# Designing a minibinder against a bacterial IclR-ED domain

The surface covered by the starting binder is one face of a target helix and the loop leading into it, where small and aliphatic side chains lie between charged ones. The target is a bacterial IclR-ED domain-containing protein, and the binder is a helical minibinder of 72 residues. All structures and outcomes described here come from computation, not laboratory measurement.

Target sequence: MKLGKIYEQTNTILTVSRPIMKQLAYITGESVALFHLDGQTSICLAREFGSSRLVFSINEGDPMQLHASAAGRVLLAYGTEELRKKVLDVKCLERFTPLTMVDPGIIKVELAAIKKRGYAINRGERELEVAAVAAPVFNHENAVNSALAVVGPVQRFSDERIADILKELLDATCRISELLGASV

Starting binder: GEEEILEFIKNFIEGAPERYSEPESYALALASINIFMNAIRDLGFTSKRAKEVMRKLKELYSEFKALYEANQ

Co-folded model of the target and the binder:
């Protein structure tokens, strides 16, 4: 694949996603981030701040390990078997907090559930005070190479709040996926 | 499939008291049990075995929650 084609595909998702991400951040009041699969990690392609201003360490261009984040688990759940093996069939998964799930068997059960329900929730596994909800973005081939996440403090991410956020997040990912040409 | 996942969870339940014997591990035990309870629900497992495994998970959760609270 030519480098120019990779650049154009990235610009397309950013062009369609940024307005939707800004609206999502406004409606939820929380930060919104778009993550793209890059080998065995992900890269934050875009970030929009909500009114509560997120001070956590997610910056555009930063790599993120897939097993410990909501967006990463979405990418793993919807990714290839080869990707899951490369990420999970390792001697030791990195622990970021005492809550980080590092047991590959437990993670695989979680990934199966994520694939069925269509989203991932993460509380305190990457940073103790941070929670996130993420959902897949489907491209024109109905493949998932990106995930959209709503990120904020764990104290505000009760089950009831997450249900409200999820409604808006799934609407946003559906709109982005449709603009990218997905038929799902 | 369902039988493989339920068997994995059953083995987890049986090993959990030893695996999570230290107080600093109780929060991770609770998180792990929640993953399994949610997975049974999300994957739609409604067999007799799935219901029995769910009951044991709830019992195990109550036990670790009590341990966690006692060690706050």
């Amino acid at each position: 694949m030519k480098l120019g084609k990779i650049y154009e595909q990235t610009n397309t998702i950013l062009t369609v996603s940024r307005p939707i991400m800004k609206q999502l951040a406004y409606i939820t009041g929380e930060s919104v981030a778009l993550f793209h699969l890059d080998g065995q990690t992900s890269i934050c392609l875009a970030r929009e701040f909500g009114s509560s201003r997120l001070v956590f360490s997610i910056n555009e261009g930063d790599p993120m390990q897939l097993h410990a984040s909501a967006a990463g688990r979405v990418l793993l759940a919807y990714g290839t078997e080869e990707l899951r093996k490369k990420v999970l069939d390792v001697k030791c998964l990195e622990r970021f907090t005492p809550l980080t799930m590092v047991d590959p068997g437990i993670i695989k059960v979680e990934l199966a559930a994520i694939k069925k329900r269509g989203y991932a929730i993460n509380r305190g596994e990457r940073e103790l005070e941070v929670a996130a909800v993420a959902a897949p973005v489907f491209n024109h081939e109905n493949a998932v190479n990106s995930a959209l996440a709503v990120v904020g403090p764990v104290q505000r991410f009760s089950d009831e709040r997450i249900a409200d956020i999820l409604k808006e997040l799934l609407d946003a990912t559906c709109r982005i996926s449709e603009l990218l040409g997905a038929s799902v | 499939g369902e039988e493989e996942i339920l068997e994995f969870i059953k083995n987890f339940i049986e090993g959990a008291p030893e695996r999570y014997s230290e107080p600093e591990s109780y929060a991770l035990a609770l998180a792990s049990i929640n993953i399994f309870m949610n997975a049974i629900r999300d994957l739609g497992f409604t067999s007799k075995r799935a219901k029995e495994v769910m009951r044991k998970l709830k019992e195990l959760y109550s036990e670790f929650k009590a341990l966690y609270e006692a060690n706050q």

Every substitution is made in the binder, and each variant is built on and compared with the best design so far.

## Variant 1: F36M

Phe36, in the binder's second helix, packs against target Ile106 and Val109. The F36M variant wins on predicted affinity against the starting design and is carried forward.

Met36 touches only Ile106, while binder Arg19 now packs against its salt-bridge partner, target Asp103. A flexible side chain may let the neighboring residues settle better than a rigid ring does.

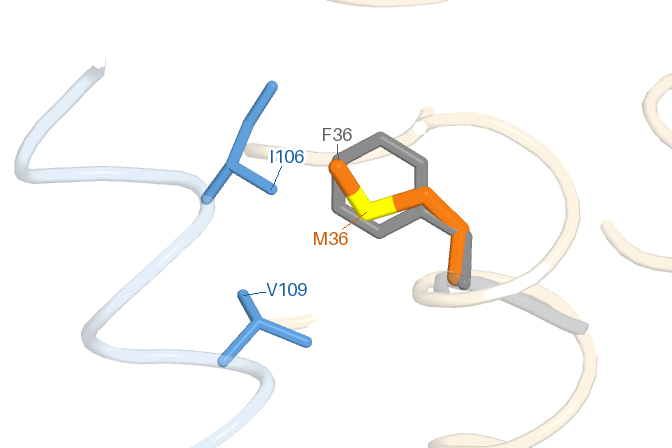
F36M beside target Ile106 and Val109, with the old side chain gray, the new one orange and target residues blue. The close-ups each come from a single predicted structure, whose polar contacts are dashed; the text counts only contacts that most of the models share.

## Variant 2: I5F

Ile5, in the binder's first helix, rests on target Val109. Under I5F, the computed affinity falls sharply, and the substitution is discarded.

The variant has no reliably modelled binding position. One plausible explanation is that an aromatic ring is too bulky for the space beside Val109.

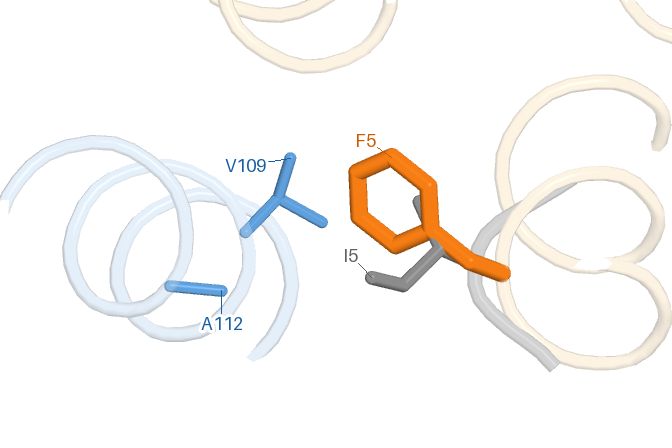
I5F near target Val109 and Ala112, with the variant superimposed on the earlier design's pose.

## Variant 3: L30I+S62D

Binder Leu30, in the second helix, and Ser62, in the third, make no lasting contact with the target. Following L30I+S62D, the binder is predicted to bind more tightly, so both substitutions are kept.

Neither new residue engages the target, and binder Met36 loses its contact with target Ile106. The contacts do not explain the gain, and neither substitution can be credited alone.

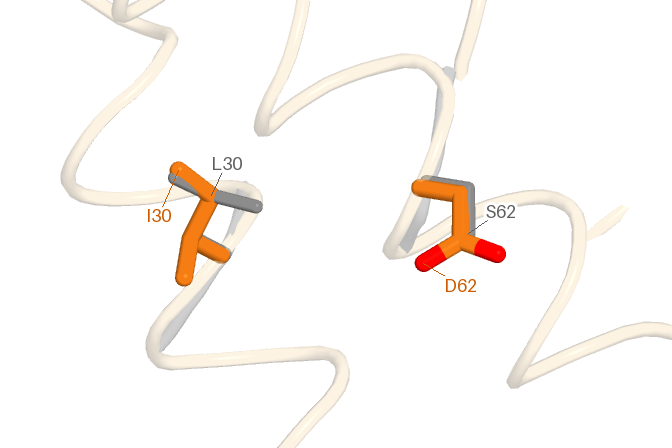
L30I+S62D, with no target residue near enough to be drawn.

## Variant 4: D42A

Asp42, in the binder's second helix, lies against target Arg117 and forms a salt bridge with it. D42A leaves the modelled hold on the target much looser and is rejected.

Ala42 makes no persistent contact, and the binder adopts a different pose. A methyl group cannot pair with arginine, so the lost salt bridge probably helps to fix the binder's orientation.

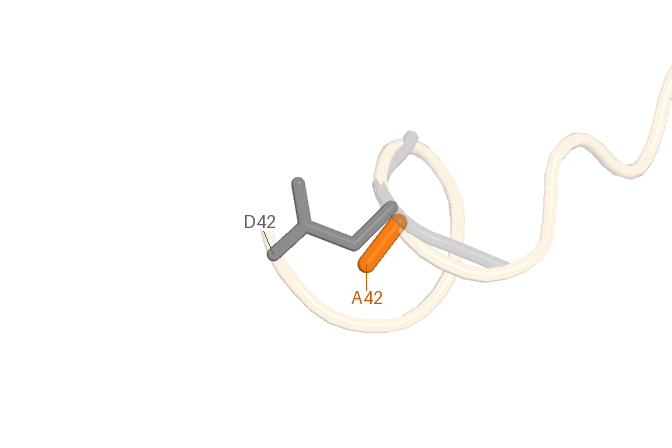
D42A with the old binder superimposed on the new pose and no target residue near enough to be drawn.

## Variant 5: I5V

This variant shortens binder Ile5, which packs against target Val109, by one carbon. I5V is predicted to leave the binder less able to bind, and isoleucine stays.

Val5 only grazes Val109, and a new contact between binder Asp42 and target Ala113 does not compensate. Together with I5F, this suggests a close size requirement: valine reaches too little, while phenylalanine may crowd the site.

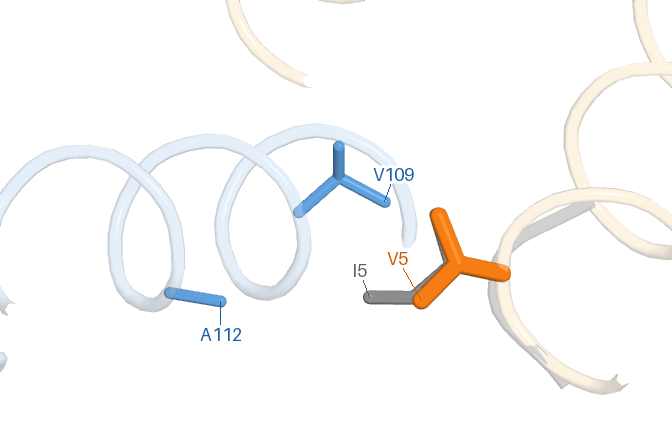
I5V beside target Val109 and Ala112.

## Variant 6: A27L

Ala27, in the binder's second helix, makes glancing contact with Leu99 in the target loop. The prediction classes A27L as affinity-reducing, and it is not kept.

Leu27 still only brushes Leu99, so the added hydrophobic bulk brings no extra packing. The contacts offer no clear reason for the loss itself.

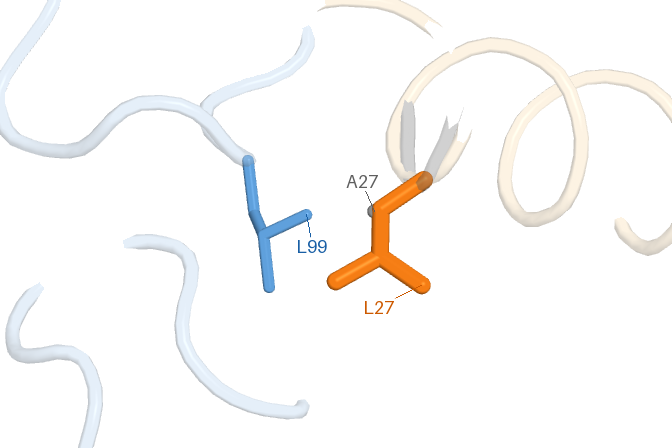
A27L beside target Leu99.

## Variant 7: F8N

Phe8, in the binder's first helix, covers target Gly105, Ile106 and Val109. Against the best design so far, the F8N variant loses heavily on predicted affinity and is dropped.

Asn8 only skims target Gly105, Lys108 and Val109. Binder Ile9 and Met36 pick up target Val109 and Ile106, respectively, but binder Arg19 and Ile35 stop packing against target Asp103 and Ile106. Glycine leaves an open spot on a helix surface, which a broad nonpolar ring probably covers far better than a small polar amide.

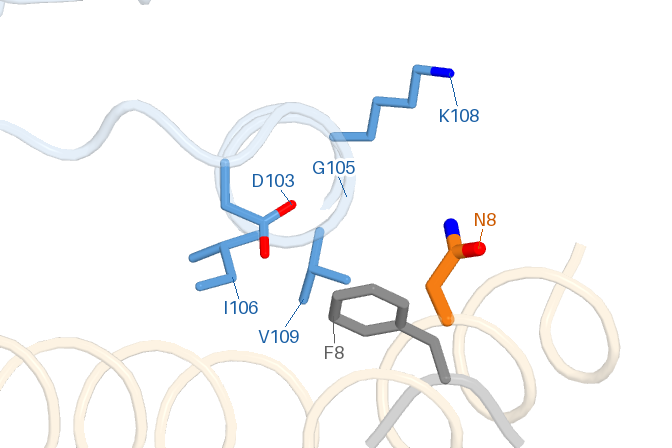
F8N among target Asp103, Gly105, Ile106, Lys108 and Val109.

## Variant 8: F12Q+L43F

Phe12, in the binder's first helix, contacts target Ile106, while Leu43, in the second, lies against target Ala112, Ala113 and Lys116. Under F12Q+L43F, the computed affinity drops steeply, and neither substitution is retained.

No dependable pose emerges. Glutamine may give up hydrophobic packing, and phenylalanine may fit poorly over the alanines, but their effects cannot be separated.

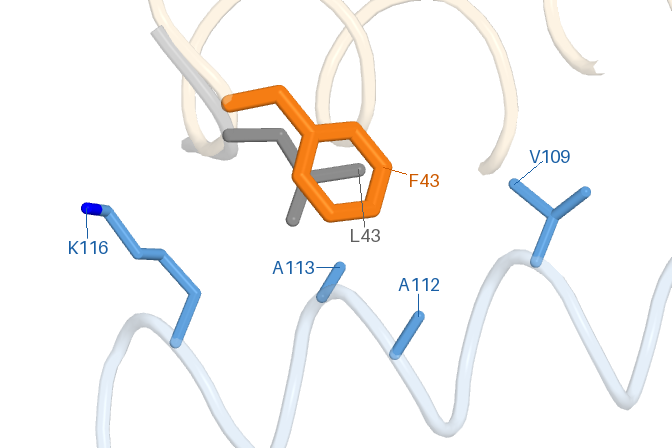
The L43F substitution of this pair, near target Val109, Ala112, Ala113 and Lys116.

## Variant 9: R19M

Arg19, in the binder's first helix, packs against Asp103 in the target loop and makes a salt bridge with it. Following R19M, the binder is expected to bind far less tightly, so arginine remains.

Met19 has no stable contact with the target. Methionine preserves much of arginine's length but none of its charge, which points to the ion pair as the main contribution here.

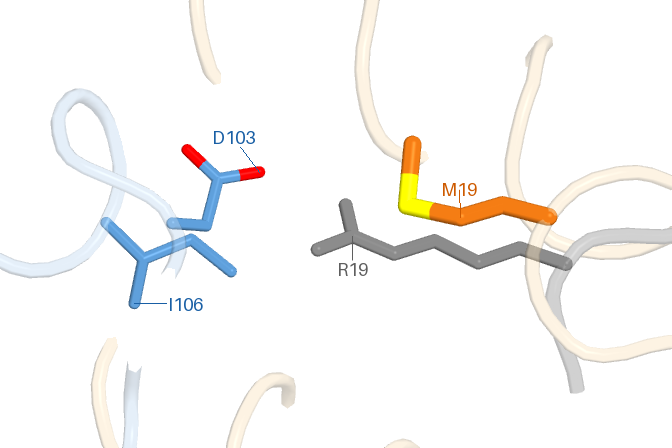
R19M near target Asp103 and Ile106.

## Variant 10: R19E+D62A

This variant reverses the charge of binder Arg19, the partner of target Asp103, and replaces Asp62, which has no regular target contact in the binder's third helix. R19E+D62A leaves the predicted hold much looser and is set aside.

Neither new residue engages the target. Glu19 cannot form the salt bridge and may be repelled by Asp103. Since R19M alone gives a large predicted loss, removing arginine could account for this result, although the share of D62A is unknown.

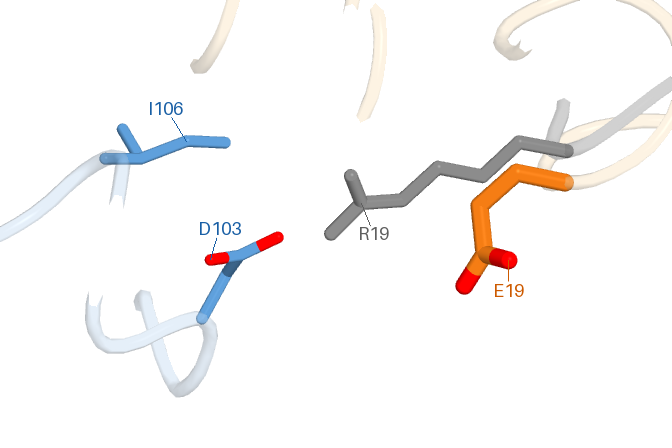
The R19E substitution of this pair, near target Asp103 and Ile106.

## Variant 11: R41E

Arg41, in the binder's second helix, has no consistent contact with the target. R41E is predicted to leave the binder much less able to bind and is rejected.

The variant cannot be placed on the target with confidence, and the contacts do not show why. Charge reversal might disturb the binder's own structure or its longer-range attraction to the target.

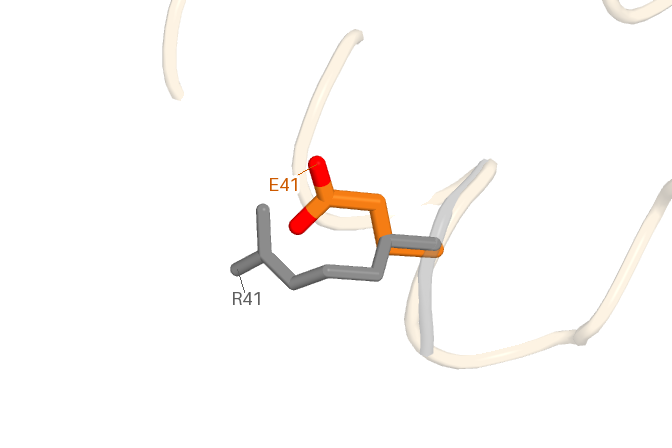
R41E with the variant superimposed on the earlier design's pose and no target residue near enough to be drawn.

## Variant 12: A31K

Ala31, also in the binder's second helix, makes no sustained target contact. The prediction classes A31K as affinity-enhancing, and this variant becomes the best design so far.

Lys31 packs against target Leu99 and Glu125, forms a salt bridge with Glu125 and donates a hydrogen bond to the backbone of target Arg123. Both parts of lysine appear useful: the hydrocarbon chain lies along the leucine, and the charged tip reaches polar partners beyond alanine's range.

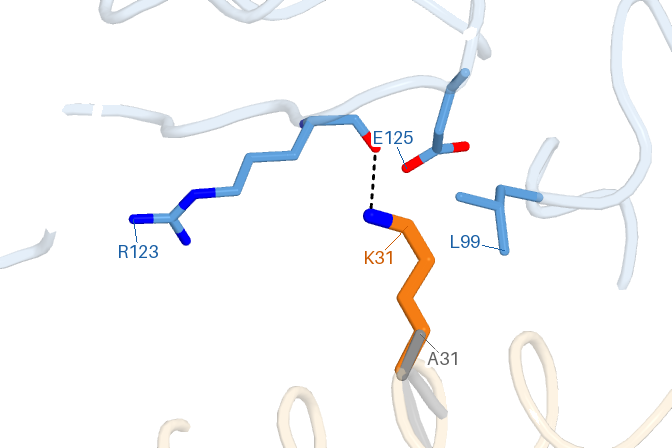
A31K with target Leu99, Arg123 and Glu125.

## Variant 13: F8H

Here a smaller, more polar ring replaces binder Phe8, which sits over target Gly105, Ile106 and Val109. The F8H variant loses on predicted affinity, and phenylalanine is retained.

His8 packs against target Gly105, Lys108 and Val109 but misses Ile106. As with F8N, binder Ile9 gains target Val109, while binder Arg19 and Ile35 lose their packing on target Asp103 and Ile106. The milder loss than with asparagine suggests that a ring preserves some coverage, with a nonpolar ring serving better.

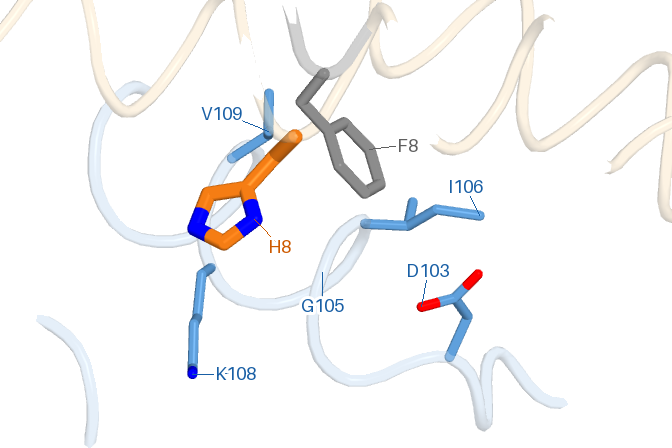
F8H among target Asp103, Gly105, Ile106, Lys108 and Val109.

## Variant 14: D42L+L43W

Binder Asp42 pairs with target Arg117, and the adjacent Leu43 contacts target Ala112, Ala113 and Lys116. Under D42L+L43W, the computed affinity declines sharply, and the pair is discarded.

Leu42 packs against target Ala113, Lys116 and Arg117 but cannot form the salt bridge. Trp43 keeps Ala112 and Lys116 and loses Ala113. Elsewhere, binder Leu28 and Met36 gain target Met101 and Ile106, respectively, while binder Ile5 leaves target Val109. As with D42A, the missing charge is a likely cause, although tryptophan's bulk may contribute.

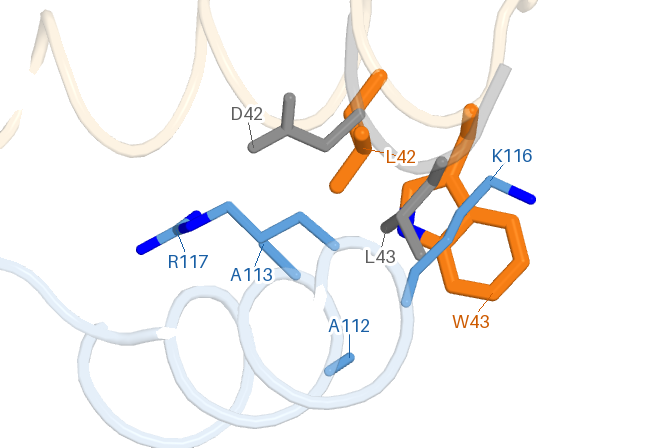
D42L+L43W beside target Ala112, Ala113, Lys116 and Arg117.

## Variant 15: K31Y

Binder Lys31 contacts target Leu99, the Arg123 backbone and Glu125. Following K31Y, the binder is predicted to bind less tightly, so lysine stays.

Tyr31 packs against Glu125 and hydrogen-bonds to it, but the salt bridge, the backbone hydrogen bond and the Leu99 contact disappear. A neutral hydroxyl on a rigid ring seems an incomplete replacement for a flexible, positively charged side chain.

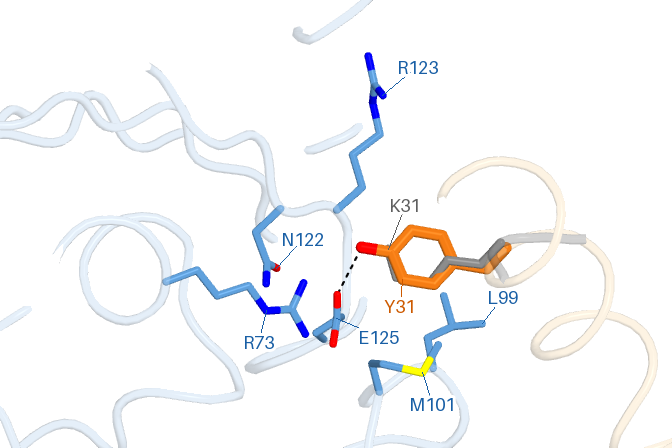
K31Y among target Arg73, Leu99, Met101, Asn122, Arg123 and Glu125.

## The final design

The best design overall is variant 12, which carries L30I+A31K+F36M+S62D. Its predicted binding is much stronger than that of the starting design, and its interface is modelled with confidence.

Final binder: GEEEILEFIKNFIEGAPERYSEPESYALAIKSINIMMNAIRDLGFTSKRAKEVMRKLKELYDEFKALYEANQ

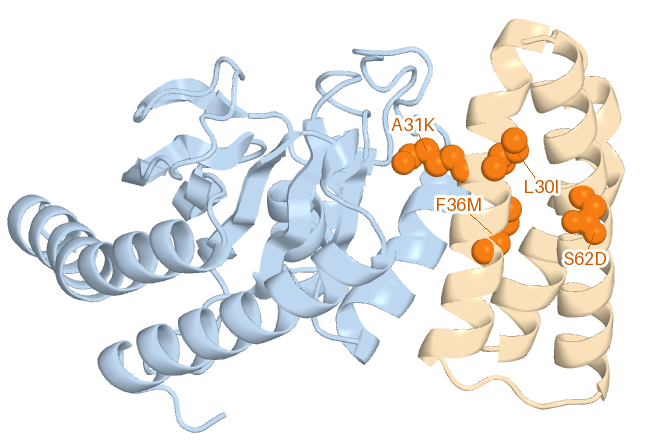
The final complex, with the target pale blue, the binder pale orange and the side chains that differ from the start shown as orange spheres.

## What this target wants from a binder

The predictions favor a fitted hydrophobic center over target Gly105, Ile106 and Val109, with isoleucine at binder position 5 and phenylalanine at position 8. Binder Phe12 and Ile35 also cover target Ile106, Leu28 meets target Leu99, and Leu43 lies over target Ala112, Ala113 and Lys116, although none of these binder residues is varied alone. Methionine is preferred to phenylalanine at position 36, even though it has no lasting target contact in the final design.

Around this center, the predictions favor complementary charges: binder Arg19 for target Asp103, binder Asp42 for target Arg117, and binder Lys31 for target Glu125 and the Arg123 backbone. They weigh against neutralizing these binder residues, placing smaller polar side chains at position 8, using valine or phenylalanine at position 5, or putting leucine at position 27. They also disfavor reversing the charge of binder Arg41, so a position without a direct contact is not necessarily free to change.